The binder covered a face of the DUF3224 domain-containing protein built mostly from β-strands, where a patch of aromatic and aliphatic side chains lay among charged residues and beside a short loop.

The target sequence was: MDTTETITARFEVTGWDPEPLAGLDGDWVGAIVMRKRYTEGLVGESVAHFVSSGTEEGGRGYLAAERVTGALPDGRNGSFTVHHGALQHPDDPSAFGYIVPGTGTGDFAAFRGEARILHDERGPFFVLSLAG

The starting design, an 84-residue minibinder, was: MTIEDIVEAYRKGINYIQLTIAEYFMLKEAGHEIGKEDNIPIYAAIFHVGDKRIKIIFRIEEDENGKLYLRIIDIKIERLRKHR

Backbone model:
């Protein structure tokens, strides 16, 4: 039996700050903390910790852990963690994301499933495909 | 560099800035394609920083050594009032 709920959550970036990675030699990896405000579909905010890597040979990618806190239009509220990432070279050949099971709080305690970042003419948004 | 650093550079007449890979991903996450020029995508990204809405129109360029660059086409800034 498949009981999937989909949430589309638009966000806007409210800042980012580079962070040094302790104990690393070299320039193949970097870190930035990005802050977001969720404005539609979920109203709230998040902090996302990005780790990115690449070389002069052209391979690039990132991994991120993002903690979202907010409320849905139906009144449910809480927080949850998303892991997401992408591989990038002129075209974006792949991307992934998922809600980390067991990280939800409040009304989001059981949240799990796929999380994808998409873009349209209005900007970026998450599509959360919650697994029952 | 931060979003404010980009704005300040542009105000000083600097519209071509080398990006770290991390900054590249920040711009790609925040932005969306609005068109192309000579088959190179043109992006827009909107940032809300403090009381400002900052819209950056830009391209991302890559040199022969794989280094990434921000080419700023335009920046528009609007101060927001918290009454909407």
């Amino acid at each position: 039996m498949d009981t999937t709920e989909t949430i589309t959550a638009r966000f806007e970036v409210t800042g980012w700050d580079p962070e040094p990675l302790a104990g690393l030699d070299g320039d193949w990896v970097g870190a930035i903390v990005m802050r977001k405000r969720y404005t539609e579909g979920l109203v709230g905010e998040s902090v996302a910790h990005f780790v990115s890597s690449g070389t002069e040979e052209g391979g690039r990618g990132y991994l991120a852990a993002e903690r979202v806190t907010g409320a849905l239009p139906d009144g449910r509220n809480g927080s949850f963690t998303v892991h997401h990432g992408a591989l990038q070279h002129p075209d974006d050949p792949s991307a992934f994301g998922y809600i980390v099971p067991g990280t939800g709080t409040g009304d989001f305690a059981a949240f799990r499933g796929e999380a994808r970042i998409l873009h349209d003419e209005r900007g970026p948004f998450f599509v959360l495909s919650l697994a029952g | 560099m931060t979003i404010e650093d980009i704005v300040e550079a542009y105000r000083k007449g600097i519209n071509y800035i080398q990006l770290t890979i991390a900054e590249y991903f920040m711009l790609k996450e925040a932005g969306h394609e609005i068109g192309k020029e000579d088959n190179i995508p043109i992006y827009a990204a909107i940032f809300h920083v403090g009381d400002k809405r900052i819209k950056i129109i830009f391209r991302i360029e890559e040199d022969e050594n794989g280094k990434l660059y921000l080419r700023i086409i335009d920046i528009k800034i609007e101060r927001l009032r918290k009454h909407r």

All structures and outcomes were computed, with binding judged from models of the complex rather than measured.

The binder's second helix lay across target W16, I32, M34, F50 and Y62. Its first helix approached target W16, while its strands reached target V13, R60 and the loop following H119. Each trial made one or two swaps in the parent, the best design up to that point, and only an improvement replaced the parent.

The first trial put I3F and F25Y into the binder, giving a predicted poorer binder than the parent. In the first helix, F3 still met target W16 but lost G15. In the second, F25 had rested against target S52, R60, G61, Y62 and Q88, whereas tyrosine kept only G61 and Y62 and added F50. Its hydroxyl may have displaced the ring, though either swap could have caused the loss.

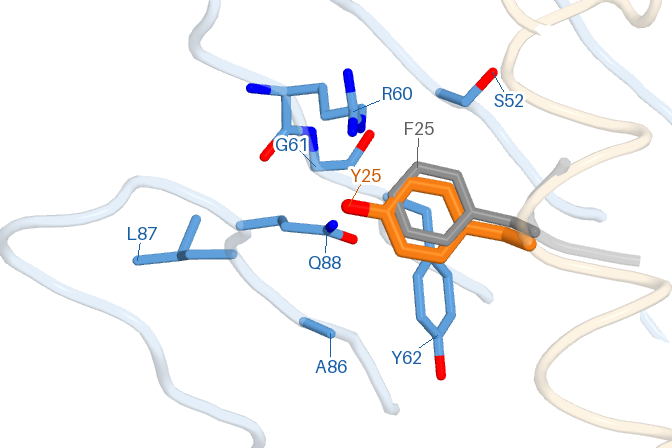
Binder swap F25Y, with the old side chain gray, the new one orange and target residues blue, including S52, R60, Y62 and Q88. Each close-up shows one of several predicted models, with close polar atoms joined by dashes; the text follows the consensus of the predictions, so the two can differ.

With I6V, affinity for the target was expected to fall. Isoleucine in the binder's first helix had reached target W16, but valine, one carbon shorter, made no lasting contact. Hydrophobic packing requires close approach, so the lost reach probably mattered.

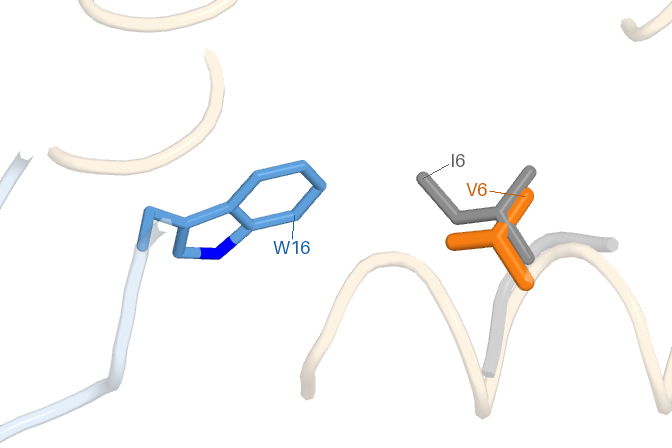
Binder swap I6V beside target W16.

Once E62K and L68I were made, the modelled binder gripped more loosely than the parent. Both strand positions faced target R60. Isoleucine preserved the leucine's contact, but lysine replaced the glutamate's salt bridge with a positive charge beside the positive arginine. That repulsion was the likelier cause.

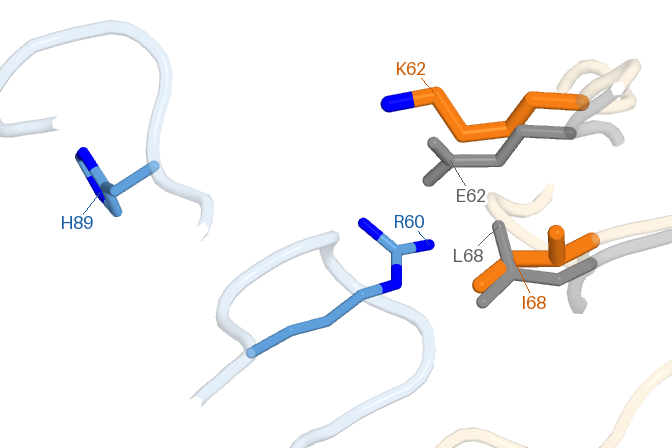
Binder swaps E62K and L68I with target R60 and H89.

Predicted affinity after K28R and A30L was sharply reduced. Near the end of the binder's second helix, K28 had formed a backbone hydrogen bond with target H119, which arginine only grazed. Leucine met target V13 as alanine had, but binder A22 lost its backbone bond to target S52. Added bulk may have shifted the helix, since side chains can disturb even bonds made through the backbone.

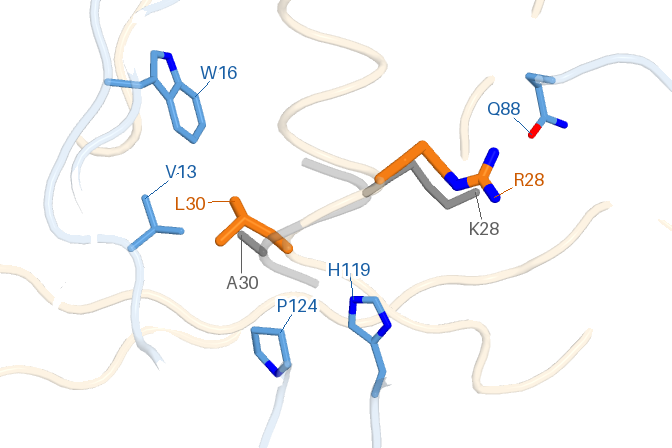
Binder swaps K28R and A30L with target V13, W16, Q88 and H119.

Introduced into the parent, F25W produced no net change in computed binding. The larger ring kept all the phenylalanine's partners, reached target A86 and hydrogen-bonded to the backbone of target G61. However, binder A22 lost its bond to target S52, and binder Y24 its packing against target Q88. Gains and losses apparently cancelled, and the swap was not kept.

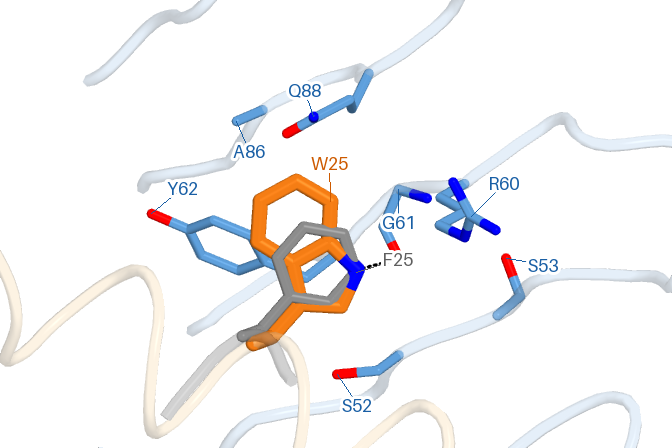
Binder swap F25W among target S52, G61, Y62, A86 and Q88.

E29Q left the binder on par with the parent in the prediction. The second-helix glutamate had sat among hydrophobic target residues, forming a salt bridge with K36 but lying near the negative E66. Glutamine kept the packing and hydrogen-bonded to target K36 and Y62. Removing the charge plausibly gave up an attraction and a repulsion together. Binder E29 stayed.

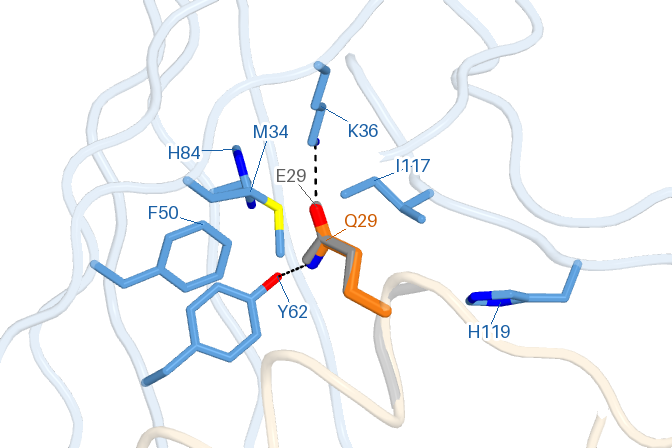
Binder swap E29Q with target K36, F50, Y62 and H119.

With A30D and L68P, affinity was expected to drop steeply. Binder A30 had touched target V13, and binder L68 target R60. The new design could not be placed reliably on the target, so no contacts explained the result. In general, a carboxylate is costly against a hydrophobic surface, and proline disrupts a strand's hydrogen bonding.

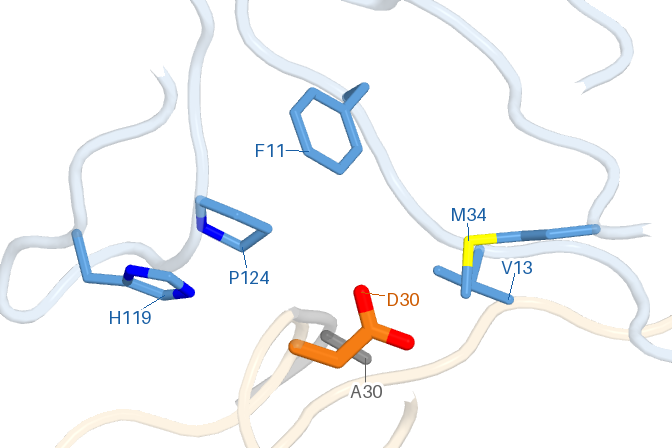
Binder swap A30D with target F11, V13 and M34.

Once I21T and M26V were made, the binder was predicted to hold the target more tightly than the parent. Both lay in the second helix. Position 21 moved from target S53 and G54 to S52 and R60, polar neighbours that may have suited threonine. Valine kept the methionine's contacts with target W16, I32, M34 and F50 using a shorter, less flexible side chain, and binder E23 now met target I32. The helix may have settled more comfortably, though neither swap could be credited alone. Both were carried forward.

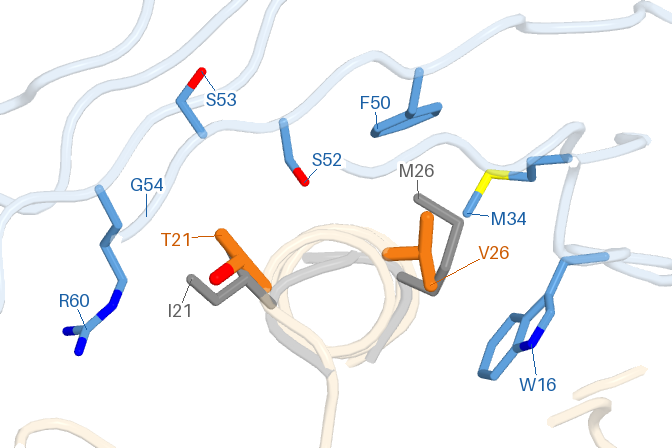
Binder swaps I21T and M26V with target W16, M34, F50, S52 and R60.

Computed affinity after H48V was improved. This position in the binder's third strand paired backbone to backbone with target V13. Valine preserved that bond and exchanged the histidine's hydrogen bond to target E12 for packing against the same residue. Side chains branched at the β-carbon favor strands, so valine may have steadied the pairing. It joined T21 and V26 in the parent.

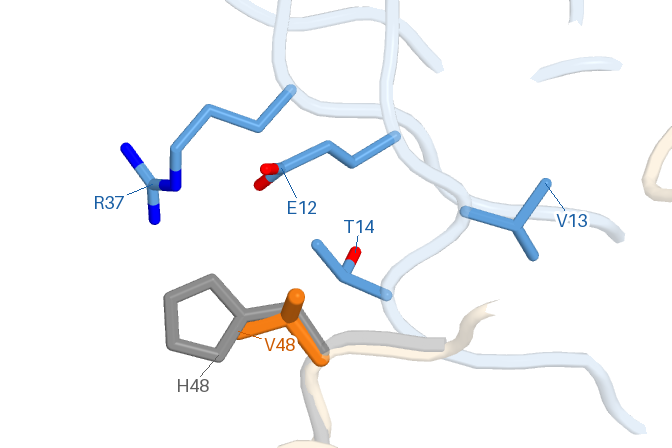
Binder swap H48V beside target E12, V13 and T14.

Introduced into this new parent, M1R produced a loss in predicted binding. The binder's first residue kept its backbone hydrogen bond to target W16. Elsewhere, binder I3 lost target G15, and binder E29 traded target F50 for M34. These scattered changes offered no clear explanation.

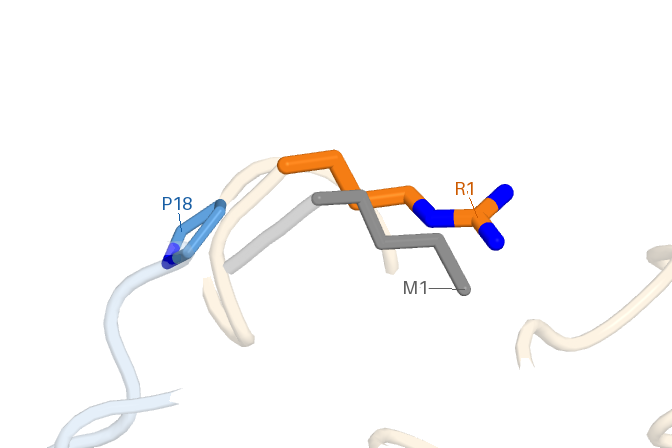
Binder swap M1R near target P18.

M1R together with Y69W also made a poorer binder than the parent, by prediction. Binder R1 again kept its bond to target W16, and position 69, in the fifth strand, had no stable contact with either ring. A new salt bridge between binder K67 and target E56 evidently did not compensate. Given the previous trial, M1R may have been enough to cause the decline.

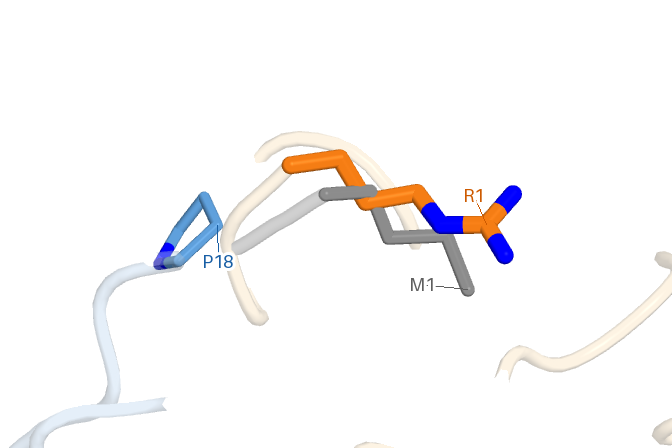
Binder swap M1R, from the paired trial, near target P18.

With A30W and L68Y, modelled affinity decreased greatly. Tyrosine stayed against target R60, although binder Y24 lost that contact. Tryptophan spread from the alanine's site at target V13 onto W16, while binder F47 left both residues for target T14. The large ring seemed to have evicted a useful neighbour. Every enlargement of A30 had accompanied a large loss, though always alongside another swap.

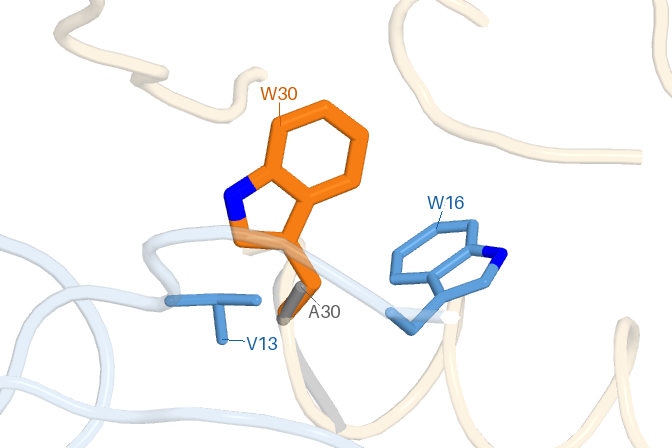
Binder swap A30W with target V13 and W16.

Once K12R was made, the binder was expected to grip about as tightly as the parent. Neither side chain at this first-helix position engaged the target steadily, and the charge was conserved, so the interface had little reason to change. The parent kept its lysine.

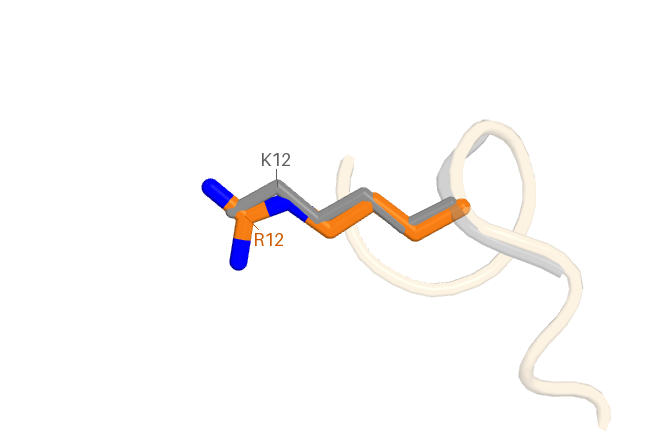
Binder swap K12R, with no target residue near enough to be drawn.

Predicted affinity after Y24G and E62Q was much reduced. Glycine removed the ring that had lain against target R60 and Q88, and its flexibility may have loosened the second helix. Glutamine turned the salt bridge with target R60 into a hydrogen bond. Both swaps probably weakened the hold on that arginine, despite a new hydrogen bond to it from binder T21.

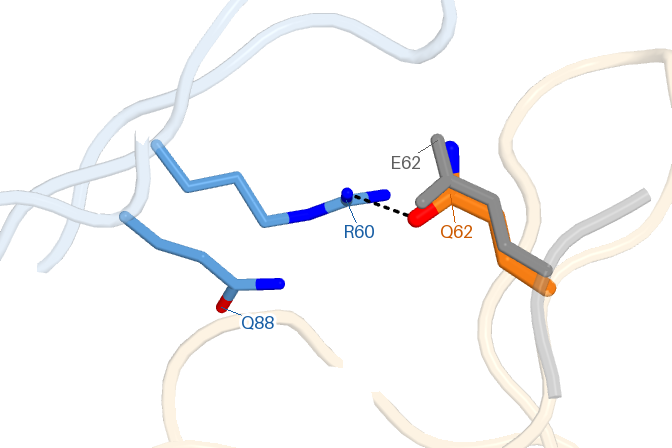
Binder swap E62Q with target R60 and Q88.

Placed in the parent, G31L and H32S lowered computed binding. Binder G31, in the loop after the second helix, had made a backbone hydrogen bond to target H119, which leucine merely brushed. Binder H32 had lain against target H119, E121 and G123 and bonded to the E121 backbone, whereas serine kept only the packing with E121. The turn may have needed glycine's flexibility, histidine's reach, or both.

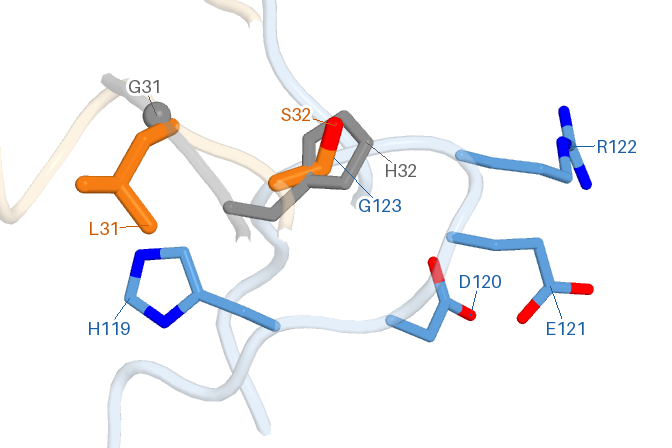
Binder swaps G31L and H32S beside target H119 through G123.

G31S and L68D gave a binder predicted to be weaker than the parent. Serine retained the backbone bond to target H119, though binder H32 slipped off that residue. Aspartate replaced the leucine's packing with a salt bridge to target R60, but binder E62 lost its own bridge and binder G66 its backbone bond to that arginine. The new acid appeared to compete with existing partners.

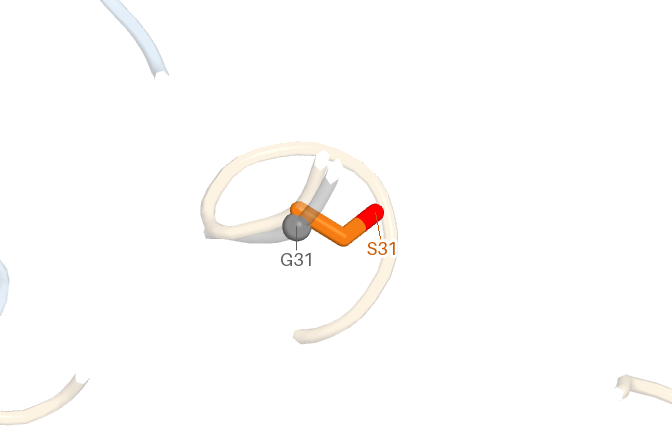
Binder swap G31S, shown without target residues.

With E29H and E62K, affinity was expected to fall a long way. Histidine touched more of the hydrophobic patch, adding target F11 and M34, but held target K36 by a hydrogen bond instead of a salt bridge. Binder K62 again put a positive charge beside target R60. Losing both bridges and adding repulsion probably outweighed the extra packing.

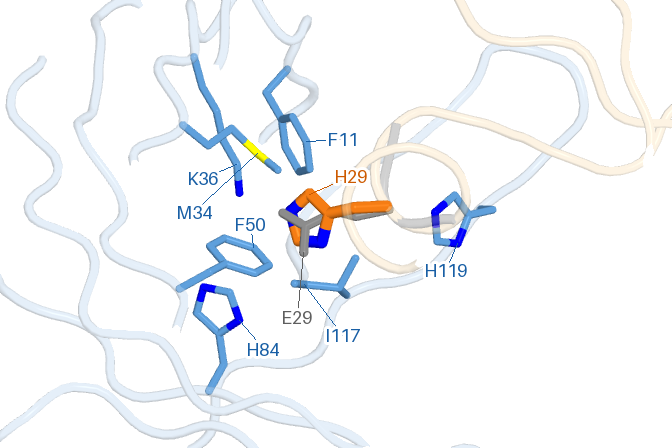
Binder swap E29H among target F11, M34, K36, F50 and I117.

Once F25Y and E29I were made, the modelled grip was looser than the parent's. Tyrosine again lost target R60 and Q88, as in the first trial. Isoleucine added packing with target F11, M34 and Y62 but offered target K36 no polar partner, unlike the tolerated glutamine. Either change could have accounted for the loss.

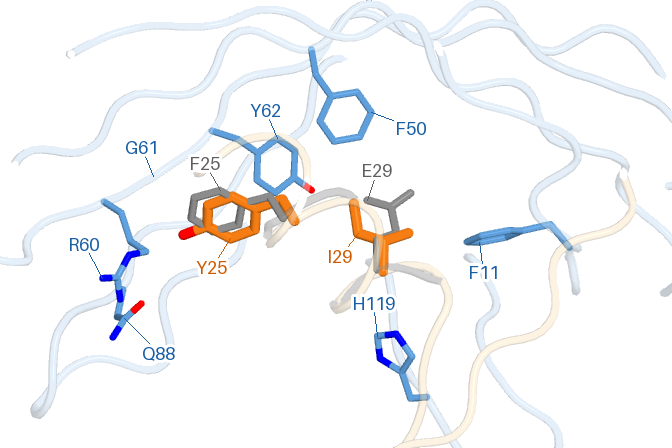
Binder swaps F25Y and E29I with target F11, F50, R60, Y62 and Q88.

The best design overall carried I21T, M26V and H48V. Its interface was modelled with confidence, and it was predicted to bind far better than the starting design.

Its sequence was: MTIEDIVEAYRKGINYIQLTTAEYFVLKEAGHEIGKEDNIPIYAAIFVVGDKRIKIIFRIEEDENGKLYLRIIDIKIERLRKHR

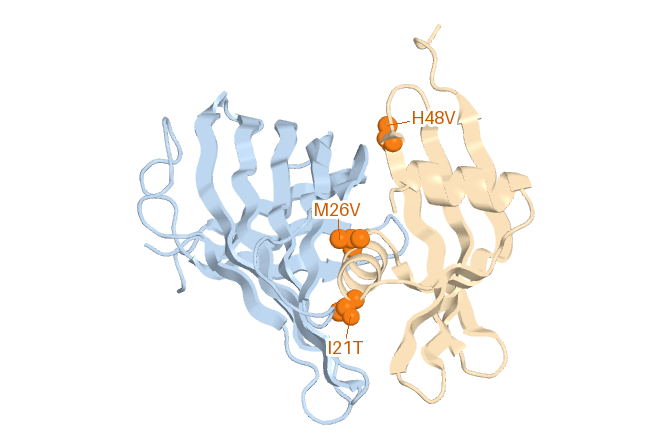
The final complex, with the target pale blue, the binder pale orange and the side chains from I21T, M26V and H48V as orange spheres.

The predictions favored a binder that covered target W16 and the surrounding hydrophobic patch with well-fitted nonpolar side chains: I3, I6, V26 and F47. They preferred the compact pair T21 and V26 in the binder's second helix, and valine at position 48, where the backbone paired with target V13. Around target R60, they favored an acid at binder position 62, aromatic rings at 24 and 25 (phenylalanine or tryptophan at the latter) and leucine at 68. Binder position 29 did best with glutamate or glutamine facing target K36, while A30, G31 and H32 suited the turn beside target H119.

The predictions argued against shortening binder I6 or placing arginine at position 1. With less certainty, because the swaps came in pairs, they also disfavored a positive charge at 62, tyrosine at 25, glycine at 24, bulk or charge at 30, and proline or a competing acid at 68. Extra contacts tended to bring no predicted benefit when they cost the binder ones it already had.